Designing a minibinder against a Hemiselmis A/B barrel protein

The target is a stress-response A/B barrel domain-containing protein from Hemiselmis, possibly just one domain of it: MPVKHIVLFKFKADAGDDKISAVKDGLLALKPSLPGILDMSFGATFMHDRAQGYTHALVVDLKDKDALTEYAGNADHVAVITNHIKPNLDAPPLAMDYEF

The starting design is a helical minibinder of 93 residues: DLSDPAVIARAYEIVRSFASSEELDRLRSLMQELLGRLNAAGRDARAQARARRRLIRRHPGFLRSIVRRFAEASGETWSLEAFVEVMSQVYMG

Predicted structure:
């Protein structure tokens, strides 16, 4: 069963474009190195009124739950989190995972 | 250093080496629950600490079992609080 992994980020208002670009580039670079990733996208919302302060979303299509586990623990993924995501967050992200 | 990405990734890999798929599913579910509660706590450090302790108190047998096996495999003794803090980080992206 393929998995949709969805993460919503609330980045600090003062997080510069270069900081956010580093997040995007680091996450998207995982796709060639992790064959369980079927597709990835990352972007800023253009609809703010109902976003409750969340600014960006990551959507990852994964082959199965084992691929999700491999993605979560991948050292490059963790490095993007610790070096680029966490320092720029206003709050821990929200996430939803579902099979499709 | 529990904030070092290499330490975090290695710790998770050790857990993967011994945990069943059902245990990994449950760990993921609990860490996602924790992150949701940490999100609701915002920047309030006391509320964040209470959320970690509450999660541990509600799932003590499971979390102690995982931490014991982690200690056996790694040679490192981590508190339950440190363990859930580290494990939750892998689900932040």
């Amino acid at each position: 069963m393929p998995v949709k992994h969805i993460v919503l980020f609330k980045f600090k208002a003062d997080a510069g474009d270069d900081k956010i670009s580093a997040v995007k580039d680091g996450l998207l670079a995982l796709k060639p190195s992790l064959p369980g990733i079927l597709d990835m996208s990352f972007g800023a919302t253009f609809m703010h009124d109902r976003a409750q302060g969340y600014t960006h979303a990551l959507v990852v299509d994964l082959k199965d739950k084992d691929a999700l586990t491999e993605y979560a623990g991948n050292a490059d993924h963790v490095a993007v989190i610790t070096n680029h995501i966490k320092p720029n967050l206003d709050a821990p992200p929200l996430a939803m995972d579902y099979e499709f | 250093d529990l904030s070092d990405p290499a330490v975090i990734a290695r710790a998770y890999e050790i857990v993967r080496s011994f945990a069943s798929s059902e245990e990994l599913d449950r760990l993921r579910s609990l860490m996602q629950e924790l992150l949701g509660r940490l999100n609701a706590a915002g920047r309030d450090a006391r509320a964040q600490a209470r959320a970690r302790r509450r999660l541990i108190r509600r799932h003590p047998g499971f979390l102690r079992s995982i931490v014991r096996r982690f200690a056996e495999a790694s040679g490192e003794t981590w508190s339950l609080e440190a363990f859930v803090e580290v494990m939750s980080q892998v689900y932040m992206g």

The site takes in the target's helical surface from K65 to K86, the loop from L89 to P93, and strand residues including H5, V7, F9 and L94 to D97. The binder meets it mainly with its first, second and fifth helices and its C-terminal tail. All structures, and all judgments of whether a change helps binding, are computed rather than measured. Each round alters the current lead, initially the starting design.

Round 1 makes I8T in the first helix and V90M in the fifth. I8 rests against target V78, and V90 against target A72. The pair is predicted to weaken binding. Both new side chains keep those partners, but the binder's Q89 loses its hydrogen bond to target K86. Threonine may be too polar for a valine neighbor, or methionine too long for its space.

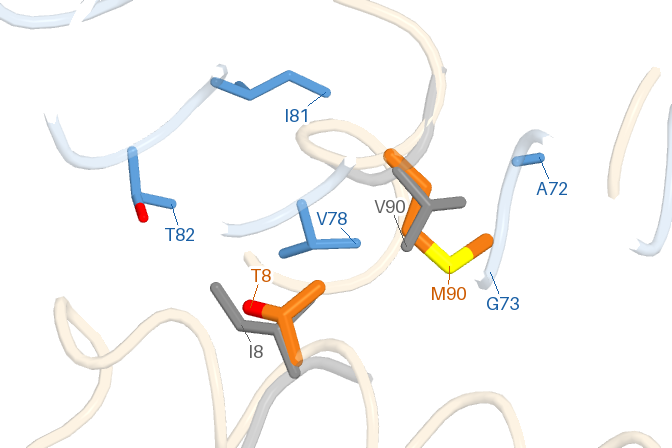
V90M and I8T near target A72 and V78, with old side chains in gray, new ones in orange and target residues in blue. The close-ups each come from a single predicted structure, whose polar contacts are dashed; the discussion ignores those that don't recur across predictions.

Round 2 tries P5K and N39H. P5, in the first helix, touches target V78, A79 and T82. N39, in the second, lies against target P92 and L94 and hydrogen bonds to Y54 and the P92 backbone. Predicted binding is reduced. The lysine keeps the proline's neighbors, while the histidine reaches target K10 and A91 but gives up Y54 and L94. Its ring may fit this polar spot poorly.

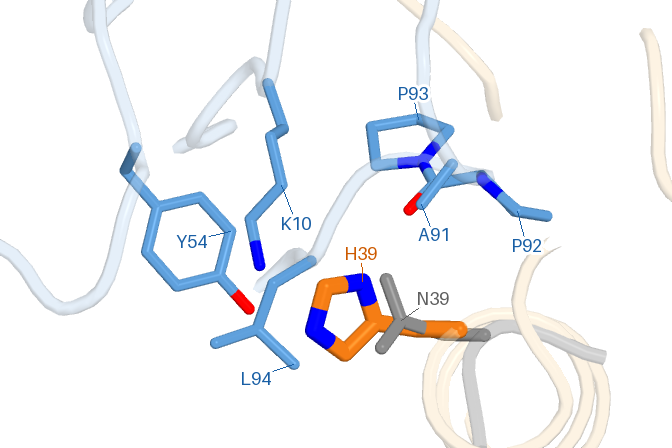
N39H with target K10, Y54, A91, P92 and L94.

Round 3 shortens the same asparagine with N39S and adds V90A at the contact with target A72. The predicted effect is negative. The serine holds only the hydrogen bond to the target's P92 backbone, and the alanine still touches A72. Either smaller side chain could leave the interface less well filled.

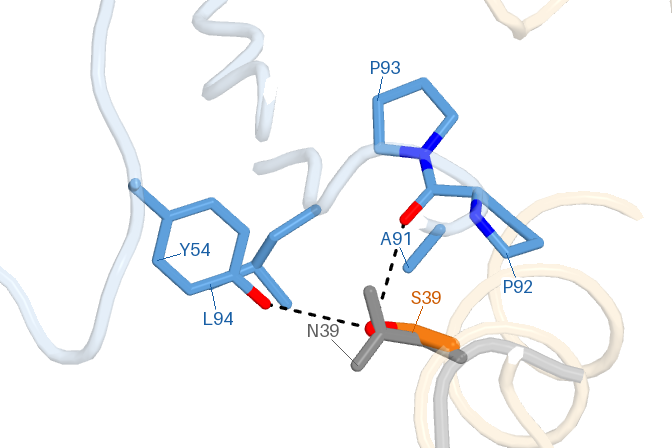
N39S beside target Y54, P92 and L94.

Round 4 combines R28S and G93A. R28, in the second helix, leans on target L68. G93 ends the chain, and its backbone hydrogen bonds to target H5, Y71 and H77. These substitutions are predicted to be harmless, though the lead stays as it is. The serine has no lasting partner, suggesting that the arginine is dispensable. The alanine loses the H77 bond but touches target F9 and I81, so there appears to be room for a methyl group.

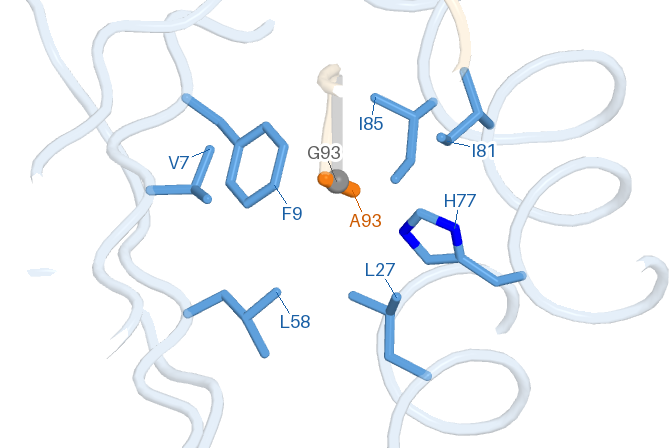
G93A among target V7, F9, H77, I81 and I85.

Round 5 brings A9W and Y91V. A9, in the first helix, sits against target A75 and V78, while Y91, in the fifth, touches target A72. The change is expected to reduce affinity sharply. The complex has no reliable modelled arrangement, so there are no new contacts to read. Tryptophan may overfill the alanine's space, or losing the tyrosine may unsettle the binder's end.

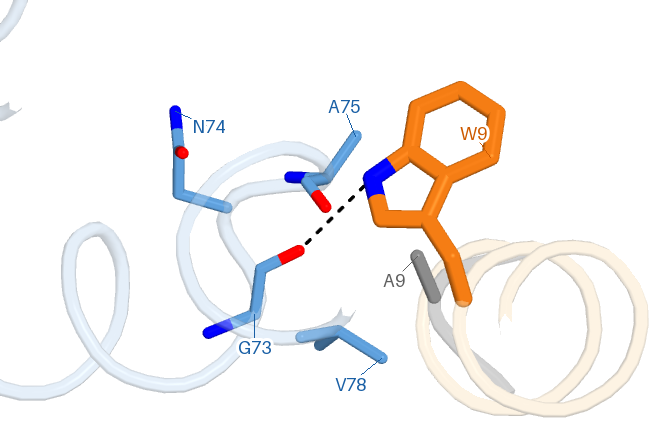
A9W next to target G73, N74, A75 and V78.

Round 6 replaces two arginines through R16L and R28Q. R16, in the first helix, touches target T69, and R28 touches target L68. Predicted binding is essentially unchanged, and neither substitution is kept. The leucine maintains the T69 contact, while the glutamine only grazes target D97. Neither positive charge seems essential.

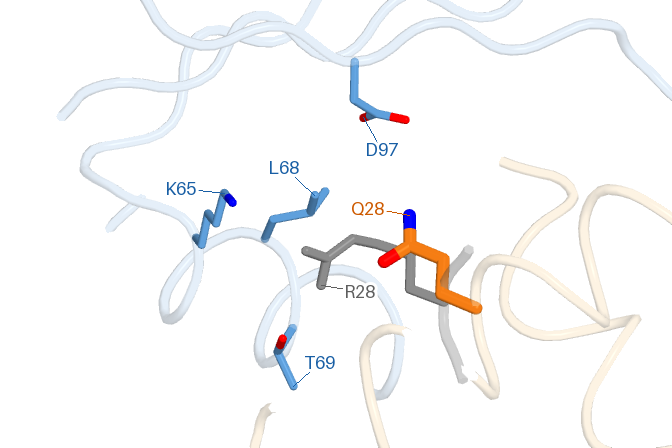
R28Q with target K65, L68, T69 and D97.

Round 7 pairs N39V with G93R, at the binder residues that hydrogen bond to target Y54 and P92 and to H5, Y71 and H77, respectively. The predicted effect is strongly negative, and the binder's placement becomes uncertain. Valine has no side-chain group for hydrogen bonding, and arginine would bring bulk and charge into a largely nonpolar recess. Either could be responsible.

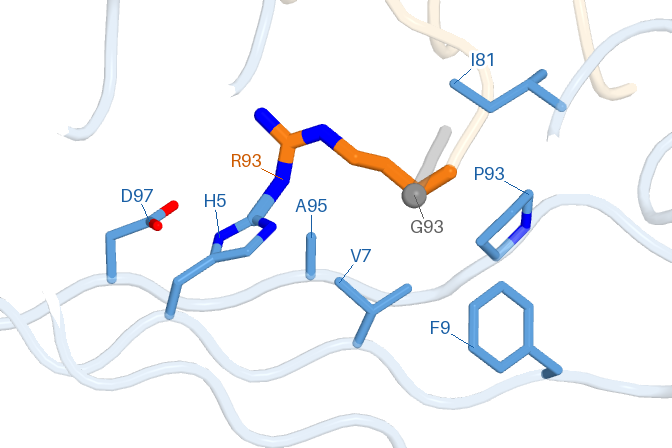
G93R with target H5, V7, F9, I81 and D97.

Round 8 tests Y12F together with N39S. Y12, in the first helix, lies over target T69 and G73, and N39 bonds to target Y54 and P92. The pair is expected to enhance affinity greatly, and this design becomes the current lead. The phenylalanine also covers target A72, the serine makes both of the asparagine's hydrogen bonds, and the binder's Q32 now touches target A95 and bonds to D97. A ring without the hydroxyl may settle better on this helix. Since N39S also appears in the unfavorable round 3, its own contribution is unclear.

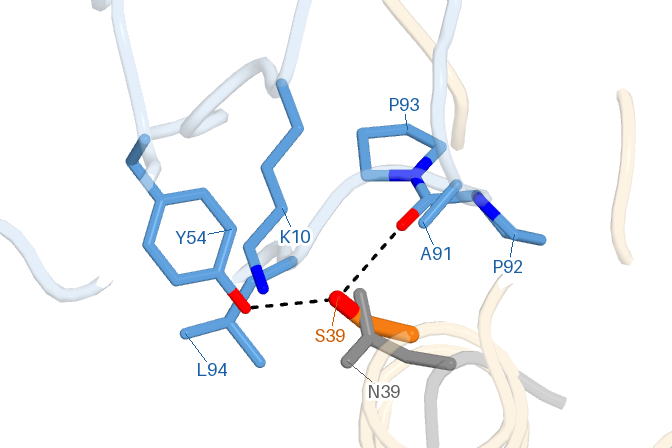
N39S with target K10, Y54, P92 and L94.

Round 9 installs methionine twice, with V90M at the contact with target A72 and G93M at the terminus bonded to target H5, Y71 and H77. This is predicted to be very harmful, and no dependable bound structure emerges. Crowding around the tail is a plausible cause, although the two substitutions cannot be separated.

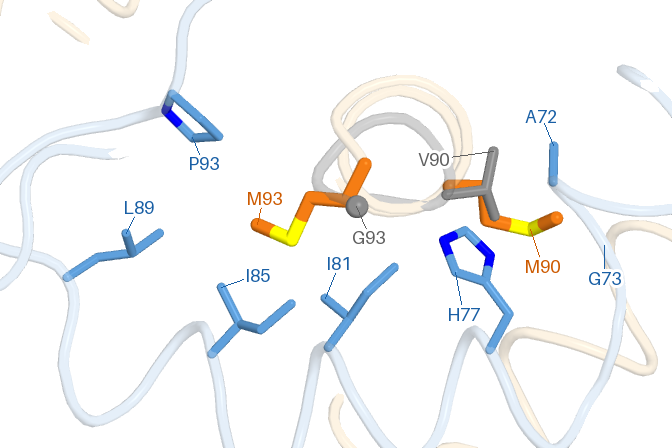
G93M and V90M with target A72, H77, I81 and I85.

Round 10 makes Q32D and G93T. Q32, in the second helix, touches target A95 and M96 and hydrogen bonds to D97, while G93 bonds through its backbone to target H5, Y71 and H77. Predicted binding falls steeply. The aspartate makes no stable contact and may be repelled by D97. The threonine still bonds to the glycine's partners and adds target V7, F9, I81 and I85, so extra contacts alone do not ensure a better prediction.

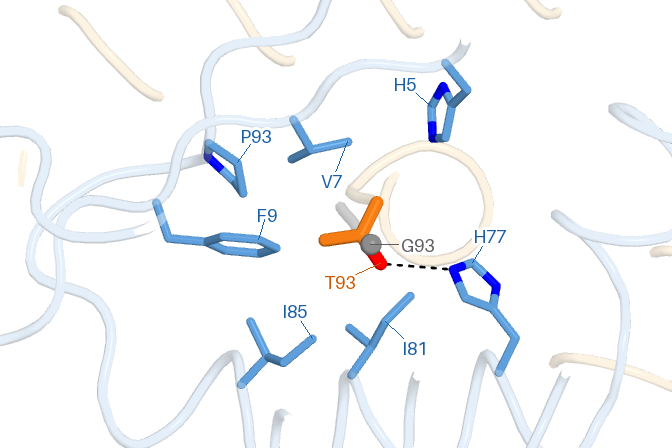
G93T among target H5, V7, F9, H77, I81 and I85.

Round 11 introduces A47R in the third helix and G61A in the fourth, where neither residue has a regular target partner. The predicted effect is neutral, and the lead is retained. The new side chains also make no lasting contact, which probably explains the lack of change.

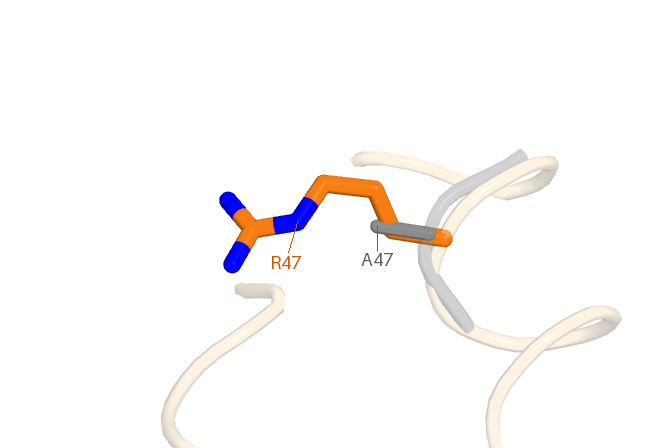
A47R, with no target residue close enough to be drawn.

Round 12 trims two glutamines with Q32G and Q89N. Q32 engages target A95 to D97, and Q89, in the fifth helix, lies against target K86 and hydrogen bonds to it. The combination is predicted to weaken binding. The glycine loses hold of the strand, and the asparagine keeps the K86 bond with less packing. Shorter reach may matter at either position, and glycine also tends to destabilize helices.

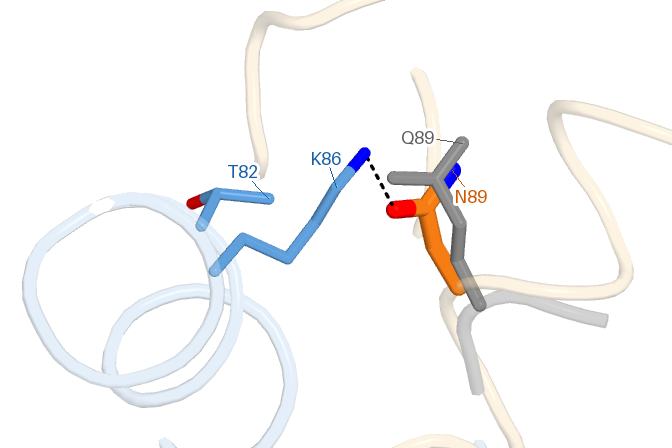
Q89N beside target T82 and K86.

Round 13 alters the second helix with D25P and L35F. D25 forms a salt bridge with target K65, while L35 just brushes target P93 and A95. These changes are expected to reduce affinity. The phenylalanine reaches target P92, but the salt bridge disappears and the first helix loses some packing. Proline may distort the second helix, or the larger ring may shift the binder.

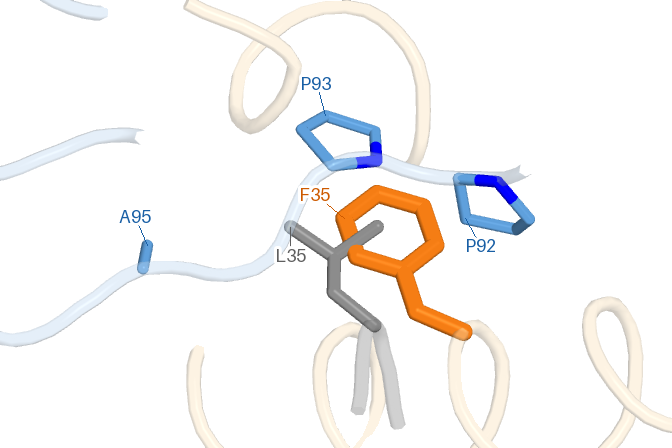
L35F near target P92, P93 and A95.

Round 14 applies F12Y, at the ring covering target T69, A72 and G73, and Q89N, at the partner of target K86. The predicted effect is negative. The tyrosine touches only G73, the asparagine retains its hydrogen bond, and the binder's Q32 lets go of target A95 and D97. This fits a preference for phenylalanine over tyrosine, though Q89N may share the cost.

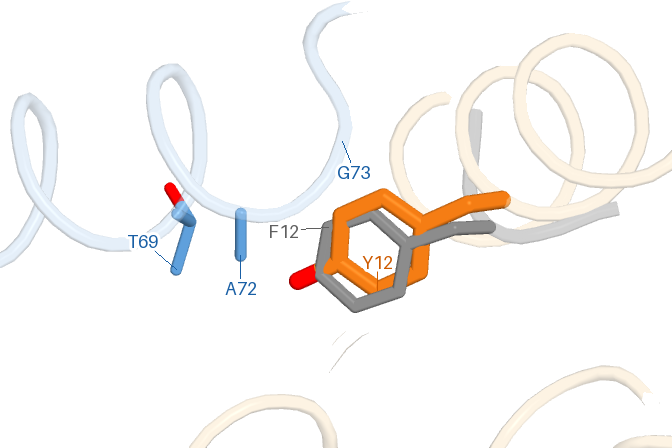
F12Y over target T69, A72 and G73.

Round 15 tries S3M and R16H. S3, in the opening loop, skims target T82, and R16 now touches target T69 and E70. Predicted binding stays about level, so the lead is unchanged. The methionine makes only glancing contact with target T82 and K86, and the histidine keeps T69. Both positions seem tolerant, even though the binder's Q32 again loses its bond to target D97.

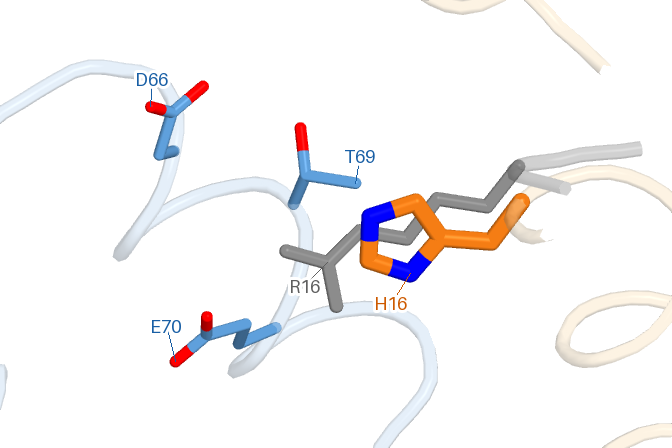
R16H with target D66, T69 and E70.

Round 16 enlarges two first-helix residues with A9V and F12W. A9 touches target A75 and V78, and F12 covers target T69, A72 and G73. The pair is predicted to strengthen binding, and both substitutions enter the current lead. Both keep their neighbors, and the tryptophan adds a hydrogen bond to the T69 backbone. The binder's S3 also bonds to target K86. Small target residues probably leave space for a broad ring, while valine may fill its nonpolar spot more snugly.

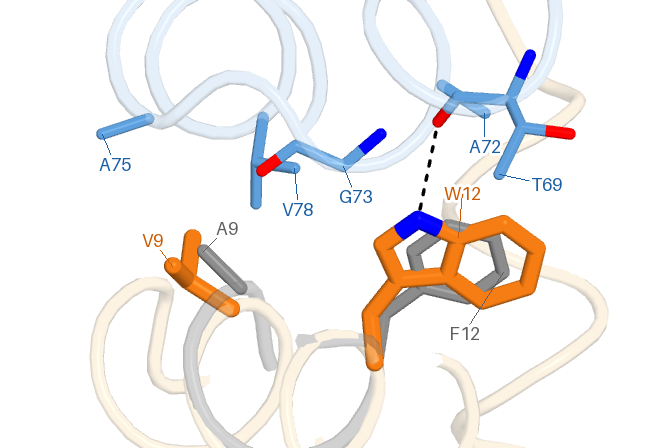
F12W and A9V against target T69, A72, G73, A75 and V78.

Round 17 changes the fifth helix with Q89E and V90I. Q89 hydrogen bonds to target K86, and V90 touches target A72. Predicted binding is greatly reduced. The glutamate forms a salt bridge with K86 and the isoleucine keeps A72, but the binder's S3 loses its K86 bond and W12 its A72 contact. The extra bulk may nudge the tryptophan aside, although the contacts do not clearly explain so large a drop.

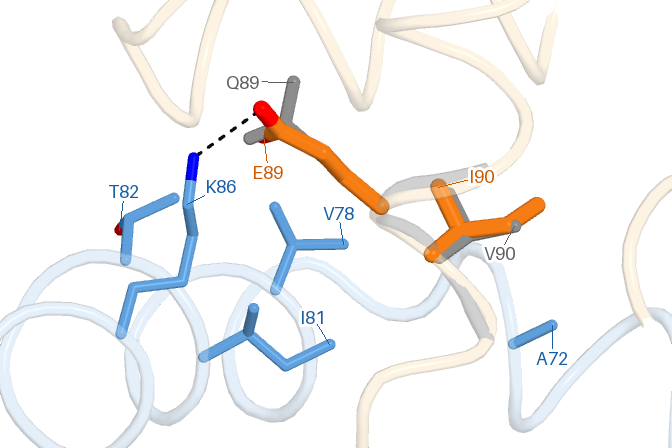
V90I and Q89E with target A72, V78 and K86.

Round 18 makes V9N and L24N. V9 rests on target A75 and V78, while L24, in the second helix, only grazes target T69. The substitutions are predicted to be very harmful. N9 bonds to the target's G73 backbone but leaves V78, N24 has no steady partner, and the binder's D25 loses its salt bridge to target K65. Polar amides probably replace the nonpolar packing poorly, at the interface or within the binder.

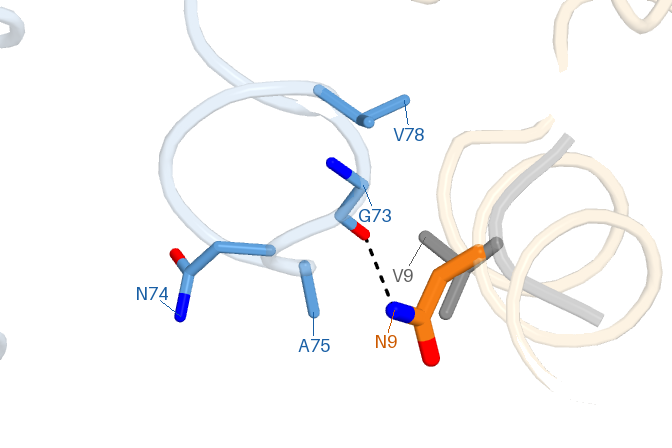
V9N beside target G73, N74, A75 and V78.

Round 19 combines R43V and G93M. R43, in the loop after the second helix, forms a salt bridge with target D90 while lying near the like charge of K12. G93 bonds to target H5, Y71 and H77. The change is expected to reduce affinity severely, and the binder has no well-defined position. Valine cannot make the salt bridge, and, as in round 9, methionine may be too large for the terminal recess.

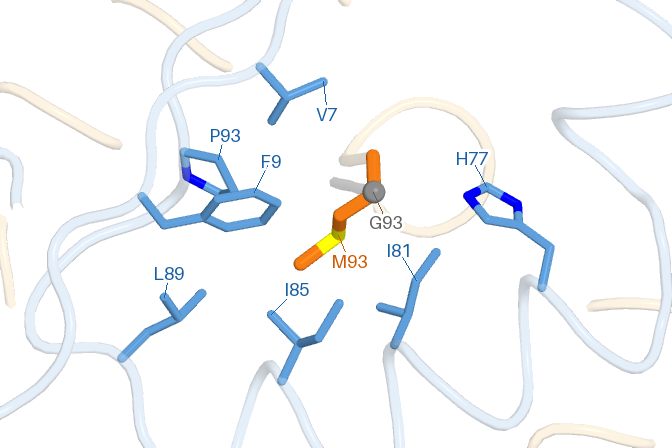
G93M among target V7, F9, H77, I81 and I85.

The best design overall comes from round 16 and differs from the start by A9V, Y12W and N39S. Its predicted binding is much improved over the start, and its interface is modelled with confidence.

Its sequence is: DLSDPAVIVRAWEIVRSFASSEELDRLRSLMQELLGRLSAAGRDARAQARARRRLIRRHPGFLRSIVRRFAEASGETWSLEAFVEVMSQVYMG

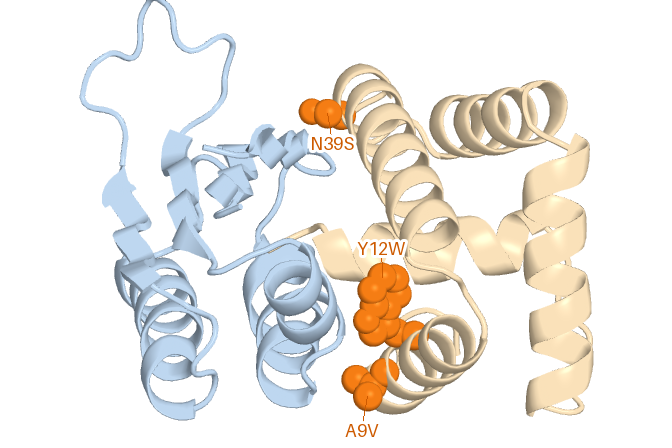
The whole final complex, with the target in pale blue, the binder in pale orange and the side chains that differ from the start as orange spheres.

Because the substitutions come in pairs, the lessons for single positions are inferences. The predictions favor a first helix with nonpolar side chains against the target's helical surface. That means tryptophan or phenylalanine at binder position 12, over target T69, A72 and G73, and a compact residue such as valine at position 9, against target A75 and V78, with I8 alongside.

Along the second helix and the following loop, they favor polar partners: D25 for target K65, Q32 for target D97, a small hydrogen-bonding residue at position 39 for target Y54 and the P92 backbone, and R43 for target D90. At the far end, they favor keeping binder residues Q89, V90, Y91 and M92, followed by a tiny terminal residue, glycine or perhaps alanine, whose backbone can reach target H5 and Y71.

Binder positions 3, 16, 28, 47 and 61 appear tolerant of the changes tried. The predictions argue against bulk at position 93, tryptophan or asparagine at 9, aspartate or glycine at 32, proline at 25, and either enlarging or shrinking the valine at 90.